Redesigning an antibody Fv against a bacterial PX domain-containing protein

The target was a PX domain-containing protein from bacteria: MEKTYIDFTDLQTLLFERKQIVDLIDNSELWRQIPLPHRFAIVESSEFVTLMGESFTEHARHMLENEIEAMVATIH

The starting binder was an antibody Fv, a pair of heavy and light variable domains: VH: EVQLVESGGGLVQPGGSLRLSCAASGFTFSIYGMHWVRQAPGKGLEWVAYIYIYDGYTSYADSVKGRFTISADTSKNTAYLQMNSLRAEDTAVYYCARDGSPGRPDMAYWGQGTLVTVSS VL: DIQMTQSPSSLSASVGDRVTITCRASQSFLSAFAWYQQKPGKAPKLLIYSATNLQSGVPSRFSGSRSGTDFTLTISSLQPEDFATYYCQQYNLLTAIYTFGQGTKVEIK

This is the structural model for those sequences.
């Protein structure tokens, strides 16, 4: 039976990627500058749910859905 | 039914200007993103520009940055591509395309294209 | 920026063959990936979005897969109407910069 090792470089990459997402979301100015369709695509990506977890991902999706509802209301 | 109709293509000399239009119908124009994509004769697809109409965010391919401007007029349900300082390599069929829905910025709907020829 | 290498540039296959087209991207983080079909004289058509999701109305013989920065379009049983050129596309979700692959022309024997 062959042993499987976690590559330390892969772990460092994952930690760096998670930090980039956290920093992006915590900086609301940068986050809001991203077009809403791309913000949805980020939140729905496999990378996002893998790095941030399902609970946080659902919360982020819900916030974007609320933003769409508000946007639709203002163009009426 | 989503419809996109490009117009404004034609023959223009190098260094000239041309404005393309993409008339949209069948959807709420202001909440979608719009693209311009070009295809030189016998060549592949090249993305040109994007606009998110609601907030006016734009992005451009390096090959056209500073020369082309994408815009939209919500009162006319029309997106535009202003092309300045045209070069022979800008000769192409220009398509407009709309994204699919929130979270899907892929080019789900396309117009028929309009031909721009840049030659002396 | 994102660099895309699509292969092969062309291929010939018979009806019923399994056809595989690949794209390699220089990066995959915070980017998205799609496949398009274009028939001569027509506008492109979206086939696959988000690397693996079949667009509505696209036959189930089309599928997309991903392994790291390698992306694959598969046609499980080639049909006469699948004669076309296929393009991969990747885009940066932060900057909204889009890049197409060079295209793969599929010819039916």
């Amino acid at each position: 039976m062959e042993k499987t090792y976690i590559d330390f470089t892969d772990l460092q990459t994952l930690l760096f990627e998670r930090k980039q997402i956290v920093d992006l979301i915590d900086n609301s100015e940068l986050w809001r500058q991203i077009p809403l369709p791309h913000r949805f695509a980020i939140v729905e990506s496999s990378e996002f749910v893998t790095l941030m977890g399902e609970s946080f991902t659902e919360h982020a999706r819900h916030m974007l859905e609320n933003e769409i509802e508000a946007m639709v209301a203002t163009i009426h | 039914e989503v419809q996109l109709v490009e117009s404004g293509g034609g023959l223009v000399q190098p260094g000239g200007s041309l404005r393309l239009s993409c008339a949209a119908s069948g959807f709420t124009f202001s909440i979608y993103g719009m693209h311009w994509v070009r295809q030189a004769p016998g060549k592949g697809l090249e993305w040109v520009a994007y606009i998110y109409i609601y907030d006016g965010y734009t992005s451009y391919a390096d090959s056209v940055k500073g020369r082309f401007t994408i815009s939209a007029d919500t009162s006319k349900n029309t997106a535009y591509l202003q092309m300045n300082s045209l070069r022979a390599e800008d000769t192409a069929v220009y398509y407009c395309a709309r994204d699919g829905s929130p979270g899907r910025p892929d080019m789900a709907y396309w117009g028929q294209g309009t031909l721009v020829t840049v030659s002396s | 920026d994102i660099q895309m290498t699509q292969s092969p540039s062309s291929l010939s296959a018979s009806v019923g063959d399994r056809v595989t087209i690949t794209c390699r991207a220089s990066q995959s983080f915070l980017s998205a990936f799609a496949w398009y079909q274009q028939k001569p004289g027509k506008a492109p058509k979206l086939l696959i979005y988000s690397a693996t999701n079949l667009q509505s109305g696209v036959p189930s013989r089309f599928s997309g897969s991903r392994s790291g920065t390698d992306f694959t379009l598969t046609i499980s049983s080639l049909q006469p109407e699948d004669f076309a050129t296929y393009y991969c596309q990747q885009y940066n979700l932060l900057t909204a910069i889009y890049t197409f692959g060079q295209g793969t022309k599929v010819e039916i024997k």

The site centered on target P35 to I42, where a loop runs into a helix. Heavy Y50, Y52, Y57 and P105 gathered around this stretch with light L30, L93 and A96, while light Y98 hydrogen-bonded to target H38. On one flank, the heavy chain covered the hydrophobic target residues I68, M71 and I75. On the other, light F29 lay against target E17, Q20 and I21, and light R66 formed a salt bridge with target E47.

Residues are numbered sequentially along each chain, without an antibody numbering scheme. All structures and shifts in binding were computed, not measured. Each variant was built on the current lead, initially the starting design, and compared with it.

1. Light A32L gave a poorer predicted binder. The alanine, in CDR-L1, had no consistent contact with the target, and with leucine the complex could not be modelled reliably. The larger side chain may have been hard to accommodate, but the contacts did not establish a cause.

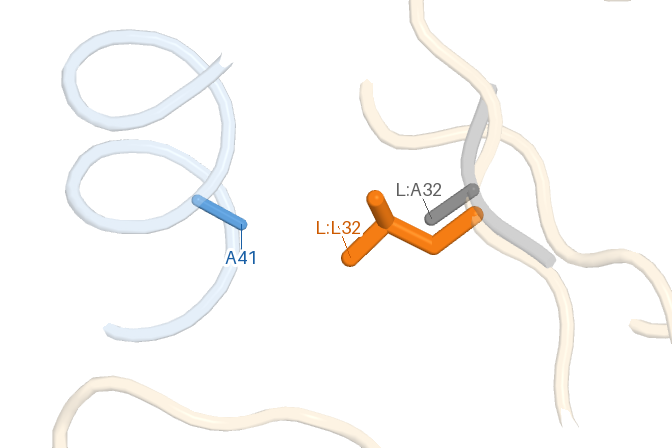
Light A32L beside target A41, with the old side chain in gray, the new one in orange and the target in blue. Dashes in these pictures mark polar contacts in a single prediction; the text goes by what most predictions agree on, which may be fewer bonds.

2. Heavy S30V + Y54W left predicted binding about level. In CDR-H1, valine rested against target I75, which serine had only grazed. In CDR-H2, tryptophan kept the tyrosine's contacts with target M71 and I75 and also reached T74. Extra hydrophobic surface on this flank brought no net benefit, so the starting design remained the current lead.

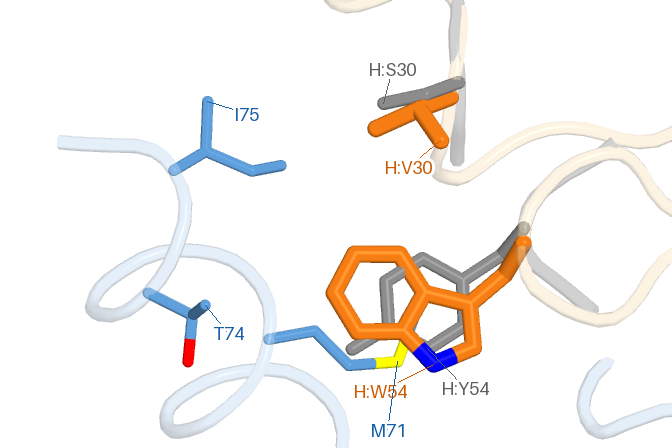
Heavy S30V + Y54W with target M71, T74 and I75.

3. Light L94Y was disfavored by the calculation. This CDR-L3 leucine had made only glancing contact with target L24, I34 and I42, and the tyrosine variant had no dependable placement. A rigid ring with a polar tip may fit poorly beside those aliphatic residues; loose contact need not mean spare room.

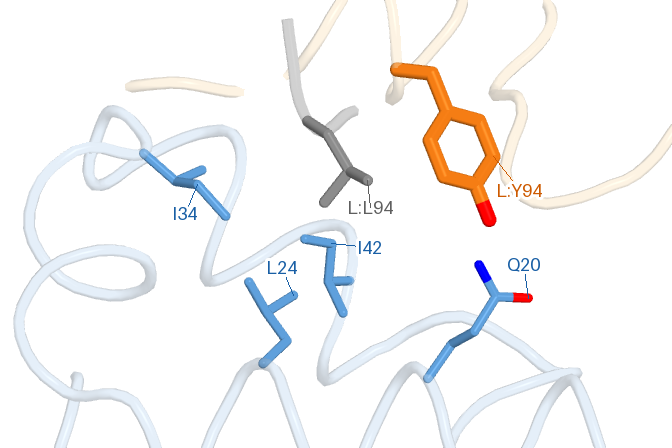
Light L94Y laid onto the earlier design's pose, with target Q20, L24, I34 and I42.

4. Heavy Y50D produced a large predicted loss. The CDR-H2 tyrosine had leaned on target P35 and H38, and the variant's binding geometry was uncertain. Aromatic rings pair well with proline and histidine, so a short, charged aspartate probably removed useful packing while adding a group that is costly to bury.

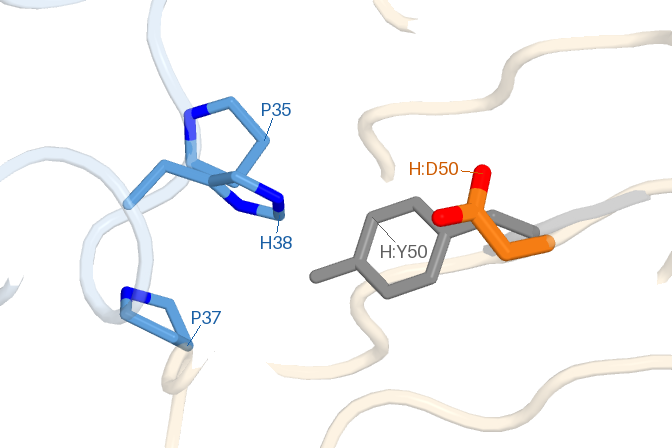
Heavy Y50D superimposed on the earlier design's pose, with target P35, P37 and H38.

5. With heavy D55E + P102V + P105V + light A96V, the modelled interaction got stronger, and this became the current lead. Heavy D55 in CDR-H2 had lacked a steady partner, whereas glutamate, one methylene longer, formed a salt bridge with target R39 and a hydrogen bond to the backbone of target L36. In CDR-H3, heavy V102 stayed on target I68, and heavy V105 kept target P37 and H38 but lost A41. Light V96 in CDR-L3 retained target H38 and picked up P35, which heavy Y50 released. The new polar contacts are a plausible explanation, though no change was tested alone.

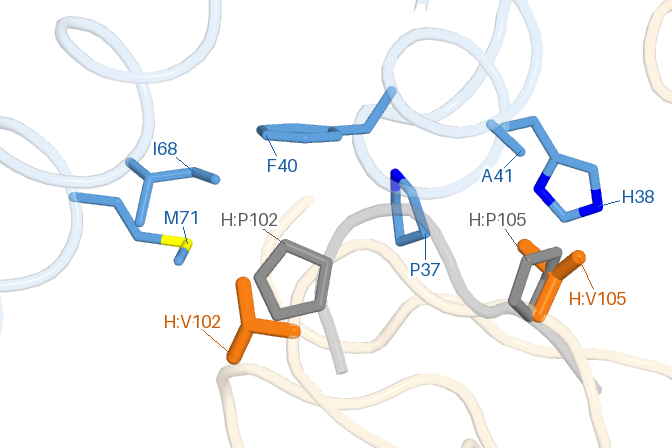
Heavy P102V + P105V with target P37, H38, F40, A41, I68 and M71.

6. Heavy S30R made no appreciable difference to predicted binding and was not kept. Serine had brushed target I75, and arginine merely brushed T74 and I75. The position probably sits at the rim, where a long, charged side chain can stay in water.

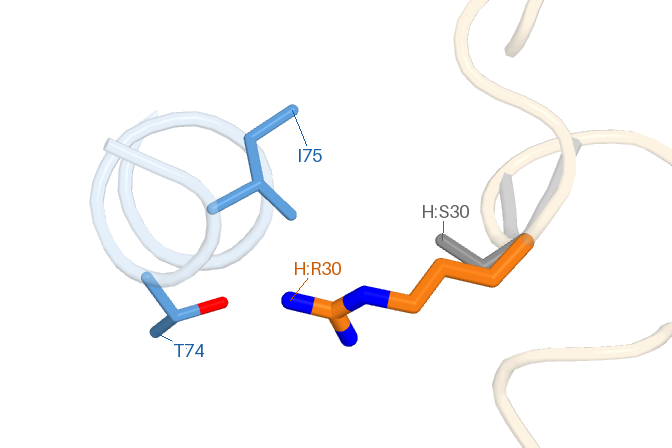
Heavy S30R near target T74 and I75.

7. Heavy S30I + light F29V + L93P + Y98L was expected to be a much weaker binder. No trustworthy arrangement of the complex emerged. Heavy S30 had been marginal, but light F29 had covered target E17, Q20, I21 and L51, light L93 had met target A41 and I42, and light Y98 had hydrogen-bonded to target H38. Valine offers less surface, proline constrains the backbone and leucine's side chain cannot form that bond, so any of these could have contributed.

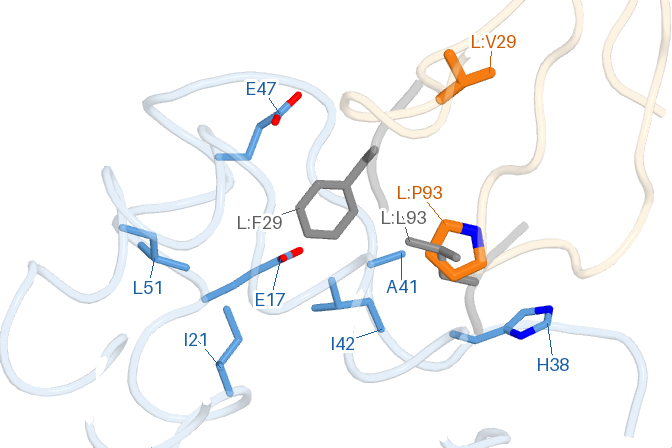
Light F29V + L93P with target E17, I21, H38, A41, I42, E47 and L51.

8. Heavy D99E weakened the modelled interaction. In CDR-H3, glutamate settled against target P37, which aspartate had scarcely reached, and heavy V105 regained target A41. These added contacts did not explain the loss, although pushing a carboxylate against a nonpolar ring may cost more than the packing returns.

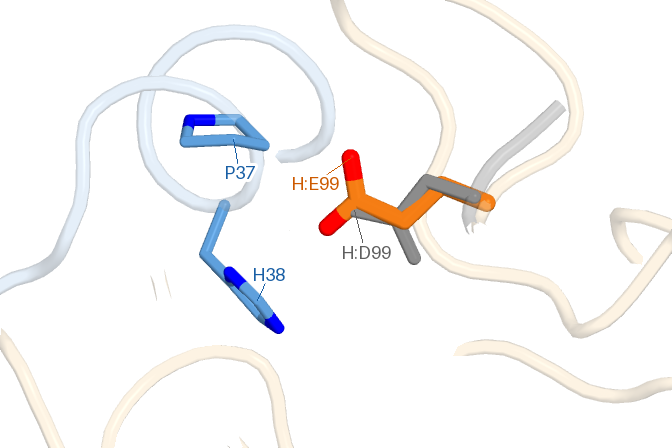
Heavy D99E with target P37 and H38.

9. Heavy I31N + Y54K + D99V + light L93R was strongly disfavored by the calculation. The variant could not be placed with confidence. Heavy D99 had hardly met the target, but heavy I31 and Y54 had covered target M71 and I75, and light L93 had sat against target A41 and I42. Facing those hydrophobic patches with polar or charged groups was a likely problem, though the individual effects could not be separated.

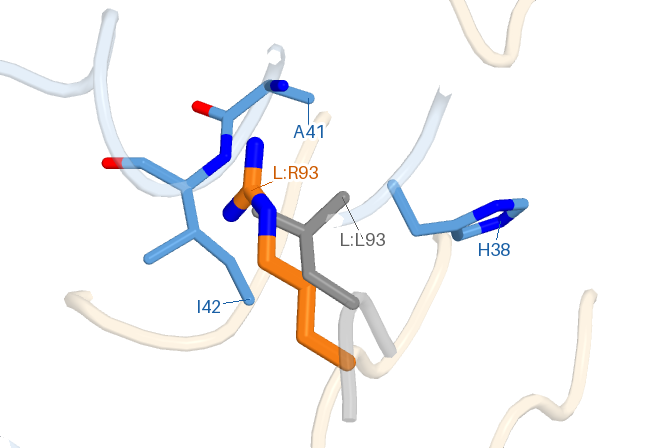
Light L93R laid onto the earlier design's pose, with target H38, A41 and I42.

10. Heavy F29L + light Y91T brought a predicted gain and became the current lead. Heavy position 29, in CDR-H1, had no lasting target contact before or after. Light position 91, in CDR-L3, went from none to a faint touch on target H38. Elsewhere, heavy E55 gained packing against target P35 and L36, and heavy V105 against target A41. One or both smaller side chains may have let neighboring loops settle closer.

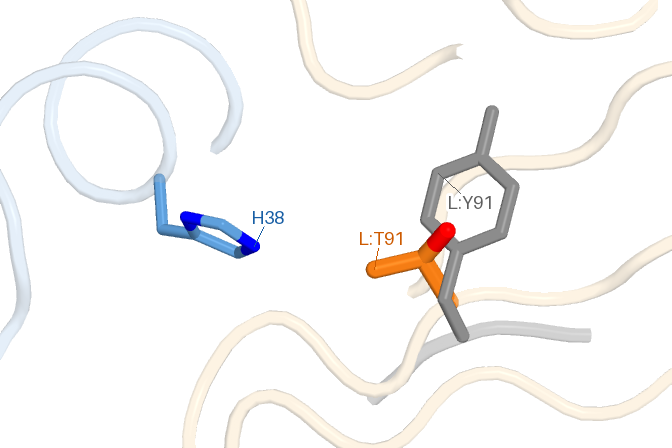
Light Y91T beside target H38.

11. Heavy Y54I was neither favored nor disfavored by the calculation, and tyrosine stayed. Isoleucine preserved the contact with target M71, although heavy E55 lost its packing against target L36 and light Y98 its packing against target H38. Together with the earlier tryptophan variant, this suggested that hydrophobic bulk mattered more here than a particular ring.

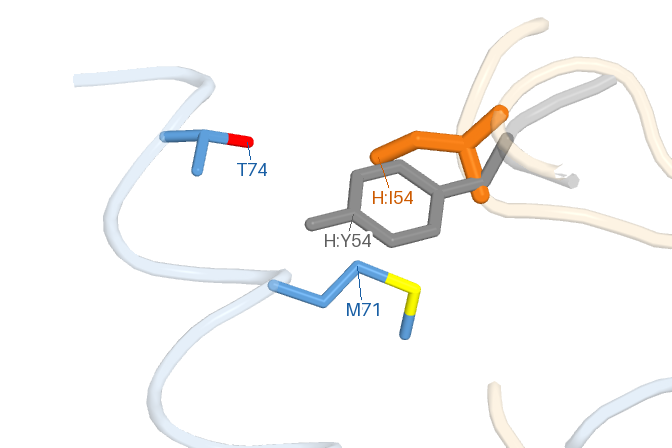
Heavy Y54I with target M71 and T74.

12. Heavy Y50F + Y52K + R104Y + light L93F was a far poorer predicted binder. Heavy F50 still met target H38, and heavy Y104 skimmed target P37 as arginine had. However, heavy K52 held only target P37, giving up P35 and L36, and light F93 kept target A41 and I42 but lost H38. Heavy E55 lost its salt bridge to target R39, along with its proximity to the like-charged E67. Heavy V105 left target A41, while heavy I31 gained target V72. Lysine near target R39 may have disrupted the central contacts, but it was not tested separately.

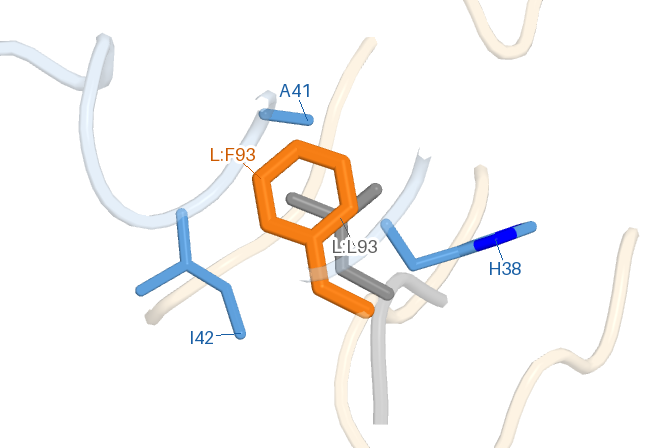
Light L93F with target H38, A41 and I42.

13. Heavy Y50R + light F29L made the modelled interaction much weaker. The tyrosine had rested on target H38, and the phenylalanine had spanned target E17, Q20, I21 and E47. Their replacements could not be positioned reliably. As in earlier variants at these positions, lost aromatic packing was a plausible cause, with each change's share unknown.

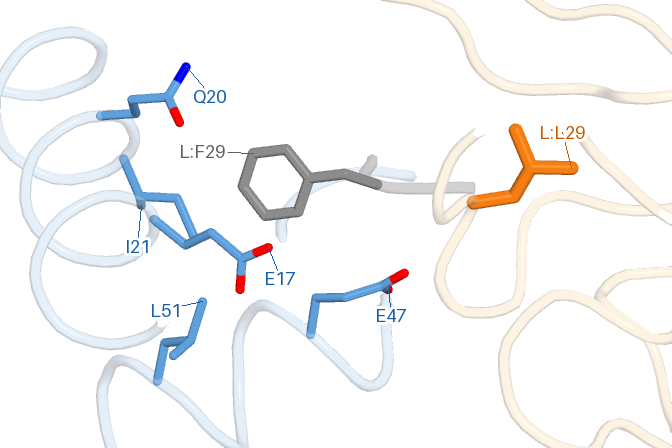
Light F29L superimposed on the earlier design's pose, with target E17, Q20, I21, E47 and L51.

14. Heavy G103T was expected to be a stronger binder and became the current lead. The CDR-H3 glycine had only skirted target P37, F40 and A41, whereas threonine nestled against F40 and I68. Heavy V102 shifted from target I68 to M71, and light Y98 lost packing against target H38. This change stood alone, so the gain belonged to it, probably because a small branched side chain filled space that glycine left empty.

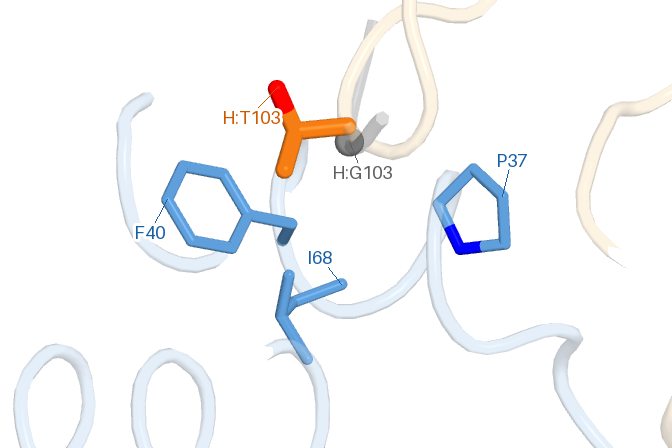
Heavy G103T with target P37, F40 and I68.

15. Heavy I53A + D106P + light A32L + N92H ended in a predicted loss. None of the original residues had engaged the target steadily, and afterward only light L32 and H92 grazed it, at A41 and H38 respectively. Heavy R104 gained a salt bridge to target E44, and light L30 and L93 gained backbone hydrogen bonds to target E47 and H38. Meanwhile, heavy Y50, V102 and T103 lost their respective contacts with target H38, M71 and I68. That packing may have been worth more than the new polar bonds.

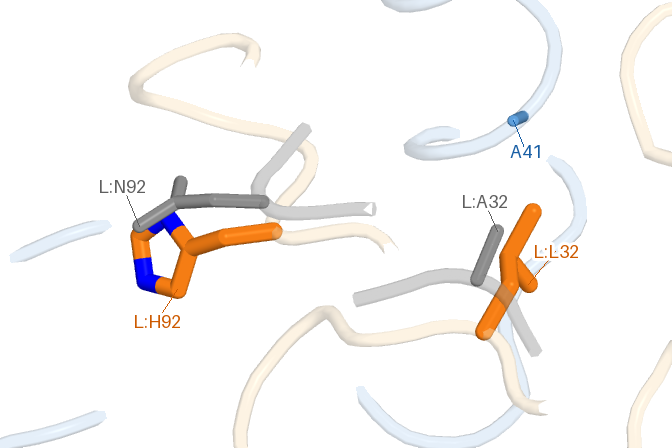
Light A32L + N92H with target A41.

The best design was variant 14, a far better predicted binder than the start, with a confidently modelled interface. It carried heavy F29L + D55E + P102V + G103T + P105V and light Y91T + A96V.

Its sequence was: VH: EVQLVESGGGLVQPGGSLRLSCAASGFTLSIYGMHWVRQAPGKGLEWVAYIYIYEGYTSYADSVKGRFTISADTSKNTAYLQMNSLRAEDTAVYYCARDGSVTRVDMAYWGQGTLVTVSS VL: DIQMTQSPSSLSASVGDRVTITCRASQSFLSAFAWYQQKPGKAPKLLIYSATNLQSGVPSRFSGSRSGTDFTLTISSLQPEDFATYYCQQTNLLTVIYTFGQGTKVEIK

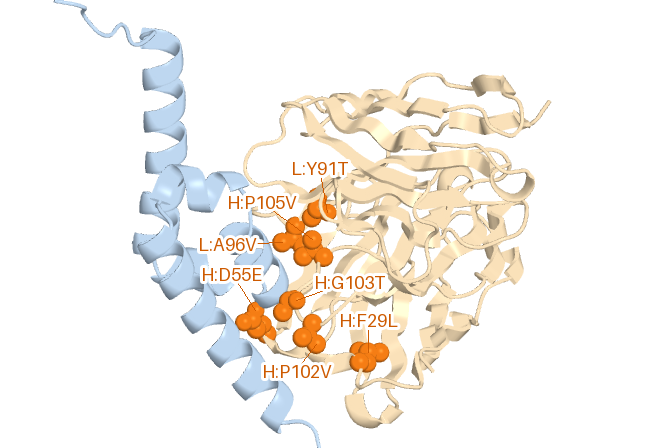
The final complex, with the target in pale blue, the binder in pale orange and the side chains that differ from the start as orange spheres.

Against this target, the predictions favored aromatic and aliphatic cover over target P35 to I42: tyrosines at heavy 50, 52 and 57, valines at heavy 105 and light 96, and leucine at light 93. Polar contacts complemented that packing, with heavy E55 reaching target R39 and the L36 backbone, and light Y98 bonding to target H38. Many of these preferences rested on grouped changes, and heavy Y57 was never varied.

On the hydrophobic flank, the clearest preference was for threonine over glycine at heavy 103, against target F40 and I68. Heavy I31, V102 and a sizeable hydrophobic residue at heavy 54 covered target M71. Across the site, the favored designs kept light F29 against the helix bearing target I21, and light R66 paired with target E47.

The predictions argued against putting charge where rings or aliphatic groups covered nonpolar surface, and against the larger side chains tried at light 32, light 94 and heavy 99. Extra bulk at heavy 30 offered no evident benefit. Overall, they favored filling space beside the hydrophobic patch while preserving the central packing.